User: The target is POB1, a BTB/POZ domain-containing protein from Acorus, possibly just one domain of it.

Target sequence: MRAYKSKPVKVIDIQLPKPYCIVYFALENEECASLFPEGSIYSELFYLGGNAFYFRVDCKNFMEAFPHYCNIYLCLELEDAFDPIGVECDYAMRGRAEGRFVKERRVIIPFCSSSGGRIGSHGLYGFEWSSFIEENSTYFVDGMLQLKVELTLNTLQL

Starting minibinder: NDYQLALLPFMTLSQIEEFAKSVPPNESHILLNIVPFLADMANDLKEEIAKSKDEKKRKELEEYLKEVEGVLFDAGTLFVAAARKEEAEFLQ

Predicted structure:
Amino acid sequence: MRAYKSKPVKVIDIQLPKPYCIVYFALENEECASLFPEGSIYSELFYLGGNAFYFRVDCKNFMEAFPHYCNIYLCLELEDAFDPIGVECDYAMRGRAEGRFVKERRVIIPFCSSSGGRIGSHGLYGFEWSSFIEENSTYFVDGMLQLKVELTLNTLQL
Amino acid sequence: NDYQLALLPFMTLSQIEEFAKSVPPNESHILLNIVPFLADMANDLKEEIAKSKDEKKRKELEEYLKEVEGVLFDAGTLFVAAARKEEAEFLQ
Repeated sequence: MRAYKSKPVKVIDIQLPKPYCIVYFALENEECASLFPEGSIYSELFYLGGNAFYFRVDCKNFMEAFPHYCNIYLCLELEDAFDPIGVECDYAMRGRAEGRFVKERRVIIPFCSSSGGRIGSHGLYGFEWSSFIEENSTYFVDGMLQLKVELTLNTLQL
Repeated sequence: NDYQLALLPFMTLSQIEEFAKSVPPNESHILLNIVPFLADMANDLKEEIAKSKDEKKRKELEEYLKEVEGVLFDAGTLFVAAARKEEAEFLQ
């Protein structure tokens, strides 16, 4: 016979979902072409968990000896001081041959500020300009560069 | 990997160079984040050099800028190679 009794408990299960969104972003071929040799286009702001995000697309060559690239960044609209946040980012681009979103990548983006610098943007894709903007570029479907980006907001833990 | 990117602001230049060399060729997006970080570092140094009035400090900054630009060139070369490999696979 058991020498003791266990006391019953009542469990209240409270689940708080992480903030999550799916963002579709598109640029026309002509909009992209206007960026060469050194220009930028910004998306409108979108919000997740009280944080404002945007995309930046630019053209640059980083150094004179390098070819120009079309670079796509996910950016956090920054204040002077902000709490670090981690963003899980699953993203893909629409492929011309496939007709669907392909080239899937998943990253964890640490947005933070410190005395050593700030991480307020994260590069998603970089396309060499010569192949990116050519007449029959596979990066454009129906004249559009198209991204699907799934974001999940987490508290950054270092 | 993604956790190492969070450490970029705390890394020495030598650590950044080793990090860039350690990036697998199928993860060009990591290099796409290292390269602009180094470019920003170089630009910040150029601005500091331009307003420096102490010749000794200015020369020390210029020497460091040369080192940063060397690492930036190496990381950029790795990025271009990785990006071209990925593009070839995408176009197939």

Where is the site?

Advisor: Binder helices 1, 3 and 4 lie against target strands bearing Y69, R105, H122 and Y125, and a loop bearing F62, M63 and F66. All structures and binding changes here are computed predictions, not laboratory measurements.

User: What does F to M at binder position 73 do?

Advisor: F73, in helix 4, packs against target M63 and F66. The design ranks about the same, so the parent sequence stays. Methionine keeps both contacts, suggesting the ring is dispensable.

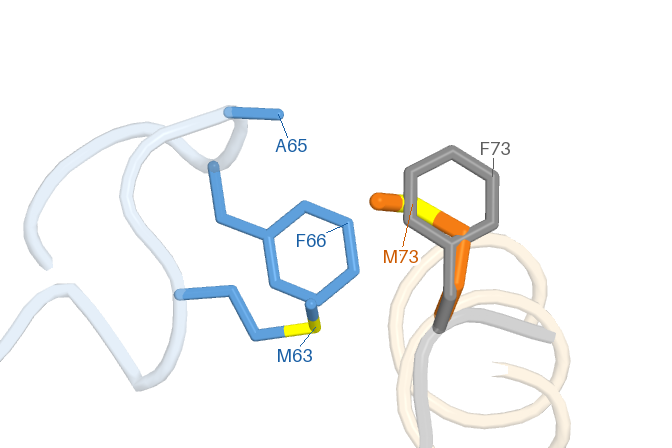
F to M at position 73 near target M63 and F66, with the old side chain gray, the new one orange and target residues blue. Dashes in these pictures mark polar contacts in a single prediction; the text counts only contacts that most of the models share.

User: And T to F at position 77?

Advisor: T77, also in helix 4, only grazes target F66. Predicted affinity holds steady, and the substitution is dropped. Even the larger ring hardly reaches F66.

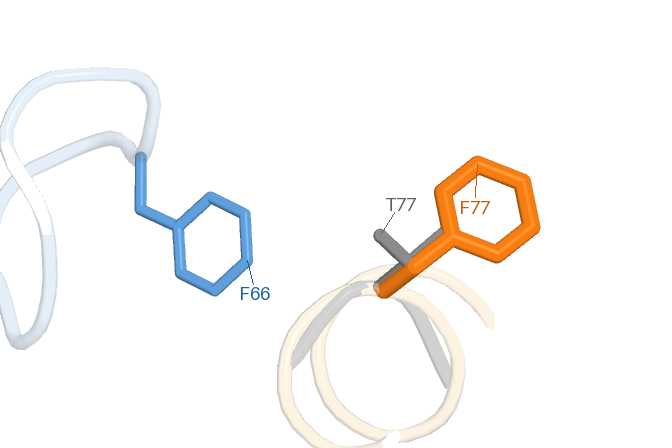
T to F at position 77, near target F66.

User: What about L to V at position 32, N to D at 33 and F to A at 79?

Advisor: In helix 3, L32 contacts target N71, G123 and Y125, while N33 rests on target H122 and hydrogen-bonds to the G123 backbone. F79, in helix 4, meets target Y69. This design ranks far worse and is discarded. No reliable bound arrangement emerges; lost hydrophobic bulk or the added charge could be responsible.

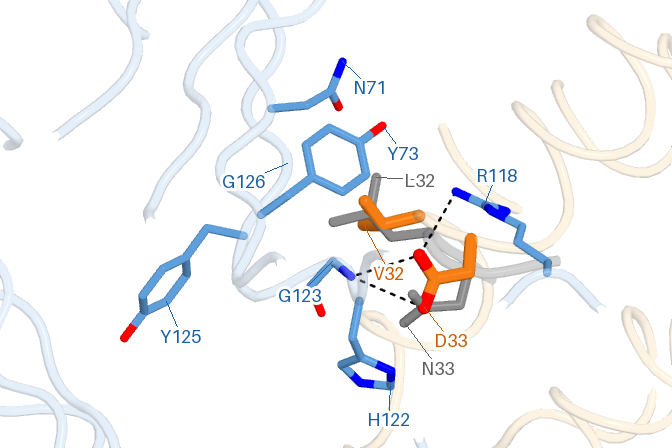
L to V at position 32 and N to D at 33, near target H122, G123 and Y125.

User: And F to V at position 79 alone?

Advisor: F79 lays its ring against target Y69. Predicted affinity falls sharply, so phenylalanine stays. Valine still touches Y69, but binder L32 loses target N71 and G123. The broad ring probably helps seat the neighboring helix too.

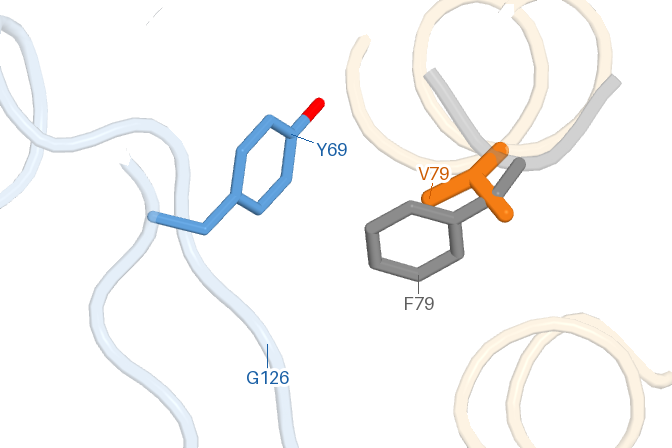
F to V at position 79, near target Y69 and G126.

User: How about D to E at position 2, N to S at 33 and V to F at 80?

Advisor: D2, in helix 1, touches target V107 and bonds to the I108 backbone. N33 holds target H122 and G123, and V80, in helix 4, contacts target P67 and Y69. The combination ranks worse and is set aside. Serine hydrogen-bonds to H122 and G123, and phenylalanine adds target F66, but glutamate loses the backbone bond. That loss may matter, though it is not isolated.

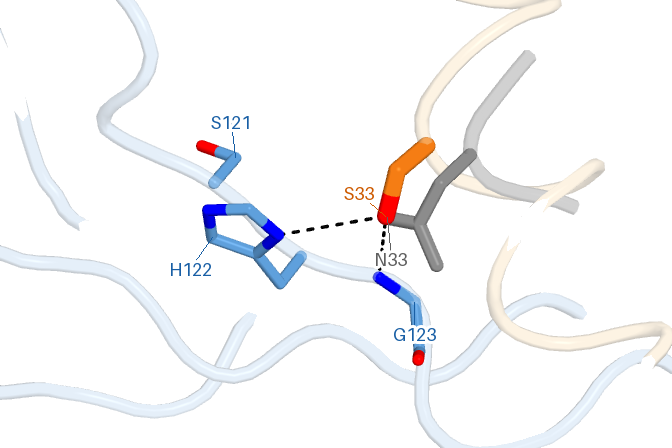
N to S at position 33, near target H122 and G123.

User: What happens with E to S at position 69?

Advisor: Binder E69, in helix 4, just brushes target M63. The ranking is essentially unchanged, as is the parent sequence. Serine is equally peripheral, so the charge seems unimportant.

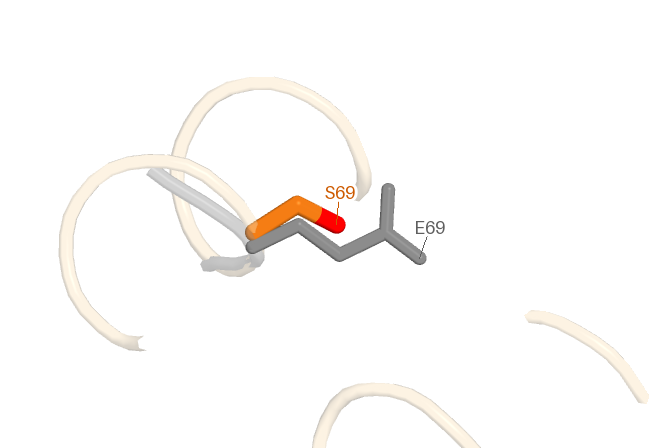
E to S at position 69, with no target residue close enough to draw.

User: And A to N at position 83?

Advisor: A83, in helix 4, sits against target Y69. Predicted affinity rises, and this becomes the parent sequence. Asparagine keeps that contact and hydrogen-bonds to the target G126 backbone, which a methyl group cannot do. This likely explains the gain, perhaps helped by a new bond from binder E87 to target Y139.

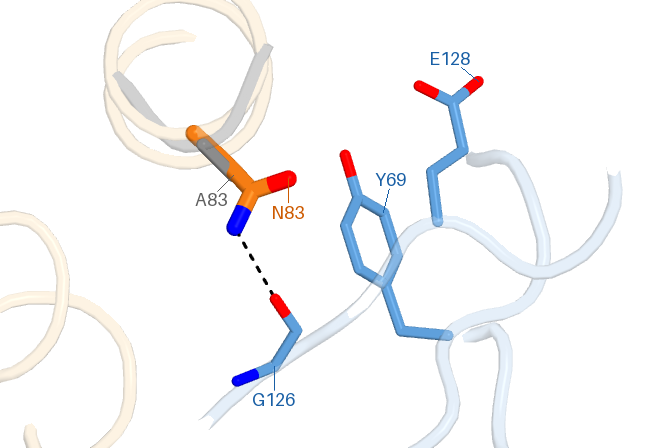
A to N at position 83, near target Y69 and G126.

User: What about P to Q at position 36?

Advisor: P36, in helix 3, leans on target F62 and Y73. The design ranks better and is carried forward. Glutamine retains both contacts and adds hydrogen bonds to target K60 and Y73. Those polar partners probably account for it, and removing proline may also ease the helix.

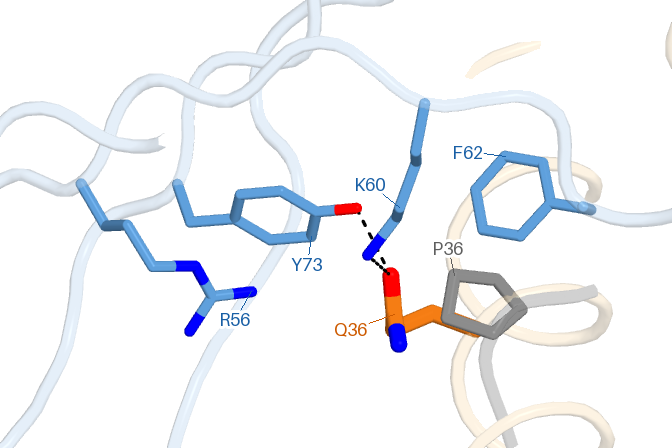
P to Q at position 36, near target K60, F62 and Y73.

User: And F to A at position 73?

Advisor: Binder F73 still covers target M63 and F66. Predicted affinity hardly moves, and the parent sequence stands. Alanine keeps only M63, so this position's contact with F66 appears expendable.

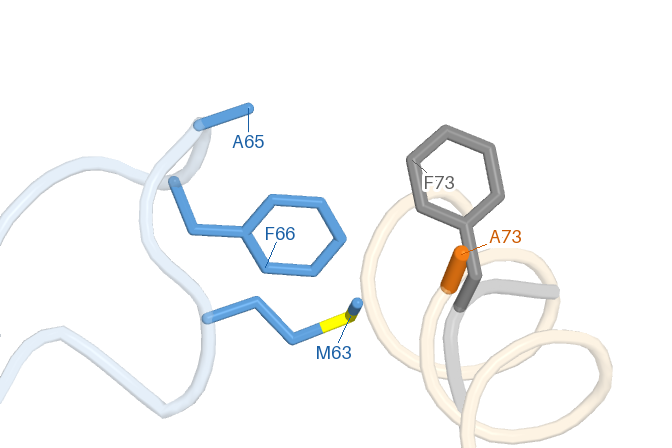
F to A at position 73, near target M63 and F66.

User: How does P to Q at position 9 fare?

Advisor: P9, in helix 1, nestles against target G116 and I119. The design ranks level and is not kept. Glutamine gives up both and only skims target S113 and S114, implying that this packing contributes little.

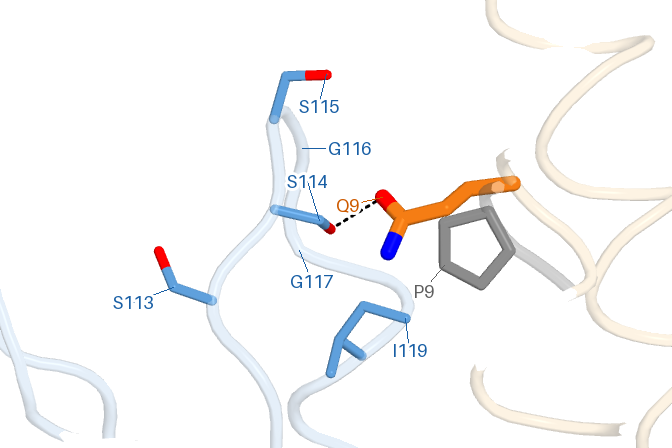
P to Q at position 9, near target S114, G116 and I119.

User: And E to W at position 69?

Advisor: Binder E69 lies at the fringe of target M63. Predicted affinity is about the same, so glutamate stays. Tryptophan scarcely reaches M63 either; the position seems too remote for size to help.

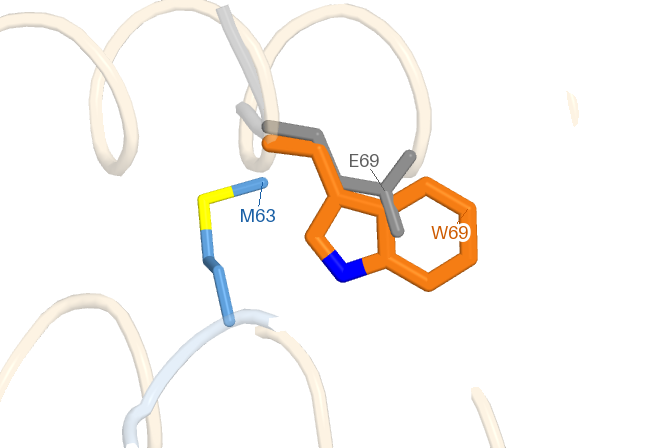
E to W at position 69, near target M63.

User: What about V to I at position 80?

Advisor: V80 contacts target P67 and Y69. The two designs rank alike, and valine remains. Isoleucine extends to target F66, but that extra contact apparently adds little.

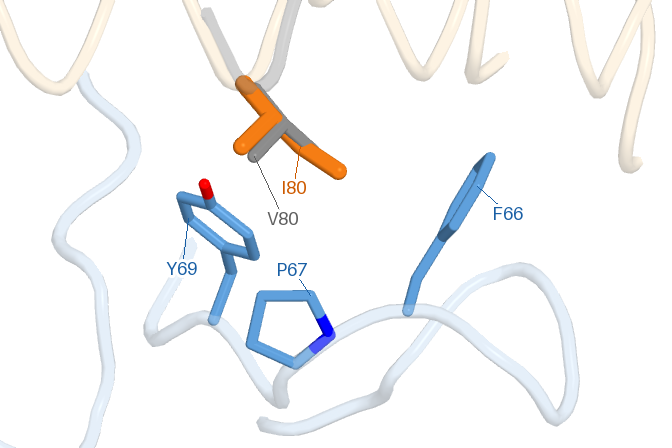
V to I at position 80, near target F66, P67 and Y69.

User: And Y to L at position 3, Q to S at 36 and G to L at 76?

Advisor: Binder Y3, in helix 1, touches target I108. Q36 bonds to target K60 and Y73 and rests on F62, while G76, in helix 4, barely meets target F66. Predicted affinity rises, and all three enter the parent sequence. L3 keeps I108, S36 keeps only Y73, and L76 packs against target F62, M63 and F66. Filling that hydrophobic patch is a plausible cause, but no design separates the three.

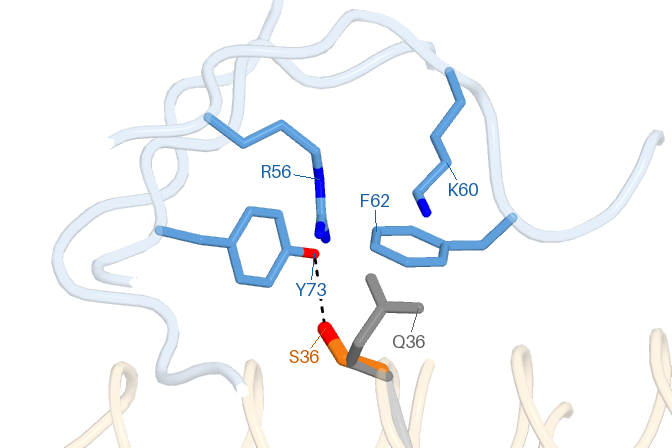
Q to S at position 36, near target K60, F62 and Y73.

User: What about D to M at position 2, S to W at 36 and N to H at 83?

Advisor: D2 touches target V107, S36 bonds to target Y73, and N83 bonds to the target G126 backbone. The design ranks far worse and is dropped. Those contacts survive, and methionine adds target H122, tryptophan F62, N71 and G123, and histidine F127 and E128. However, helix 1 loses contacts with target I108, S114 and G117. The added bulk may displace the binder, though no single substitution can be blamed.

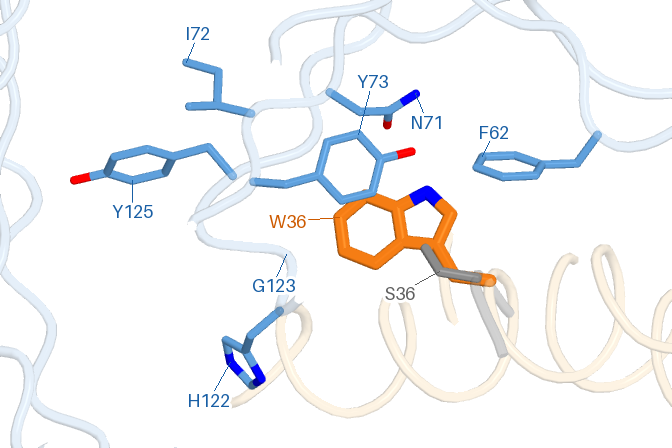
S to W at position 36, near target F62, N71, Y73 and G123.

User: And L to I at position 32?

Advisor: L32 now fits against target F62, G123 and Y125. Predicted affinity falls, so leucine stays. Isoleucine is the same size but branches nearer the backbone and loses Y125, suggesting that shape matters here.

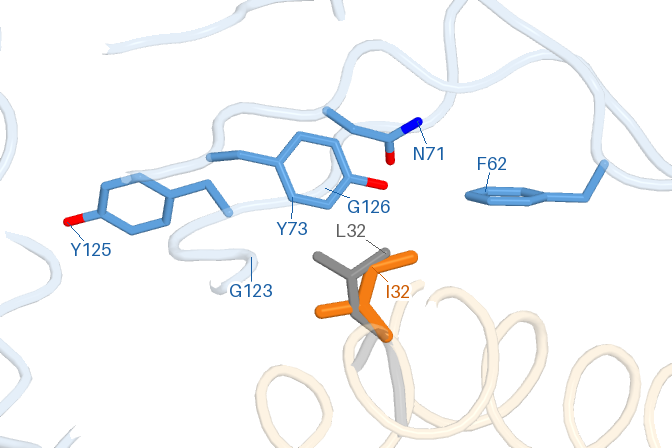
L to I at position 32, near target F62, G123 and Y125.

User: How about A to R at position 39?

Advisor: A39, in helix 3, touches target F62. The ranking shows no real change, and alanine is retained. Arginine keeps F62, forms a salt bridge with target E38 and bonds to the target N61 backbone. Losses elsewhere, including binder N33's bond to target H122, may cancel these gains.

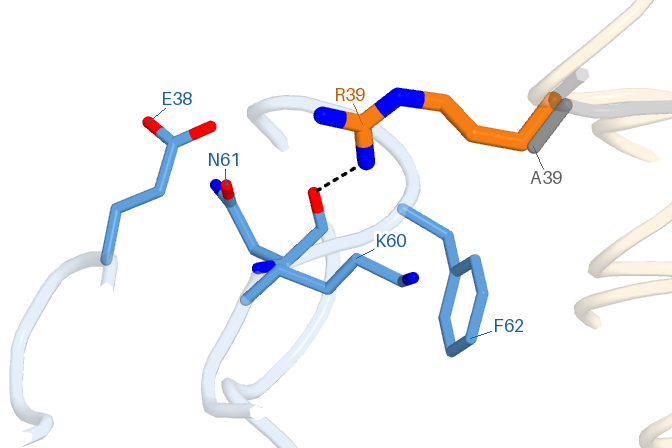
A to R at position 39, near target E38, N61 and F62.

User: And L to V at position 5, N to G at 33 and L to F at 72?

Advisor: L5, in helix 1, skims target P110, I119 and H122. N33 bonds to target H122 and G123, and L72, in helix 4, contacts target M63. Predicted affinity falls steeply, and the parent sequence stands. Valine only brushes I119 and phenylalanine adds target F62, while glycine makes no lasting contact and binder L32 loses target Y125. Losing asparagine's bonds is a likely cause, though not tested alone.

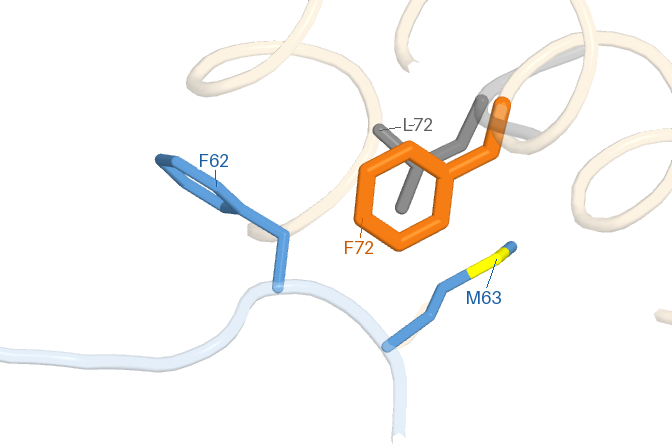
L to F at position 72, near target F62 and M63.

User: Which design is best overall?

Advisor: The one with Y to L at position 3, P to S at 36, G to L at 76 and A to N at 83. It ranks far better than the start, with a confidently predicted interface.

Its sequence: NDLQLALLPFMTLSQIEEFAKSVPPNESHILLNIVSFLADMANDLKEEIAKSKDEKKRKELEEYLKEVEGVLFDALTLFVAANRKEEAEFLQ

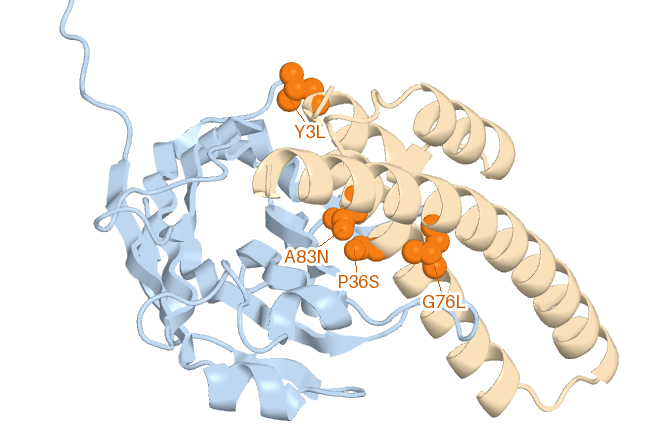
The final complex, with the target pale blue, the binder pale orange and side chains that differ from the start as orange spheres.

User: What does this target want from a binder?

Advisor: The predictions favor phenylalanine at binder position 79 against target Y69, leucine at 32 against target G123 and Y125, and asparagine at 83 bonding to the target G126 backbone. At 36 they favor a modest polar side chain that bonds to target Y73. Leucine at 76, against target F62, M63 and F66, and asparagine at 33, bonding to target H122 and G123, also look useful, though both are judged only in combinations.

Binder positions 9, 39, 69, 73, 77 and 80 tolerate the single substitutions tried without gaining from them. The predictions argue against shrinking 79 or putting a beta-branched residue at 32 and, less certainly, against replacing N33 or enlarging 2, 36 and 83 together.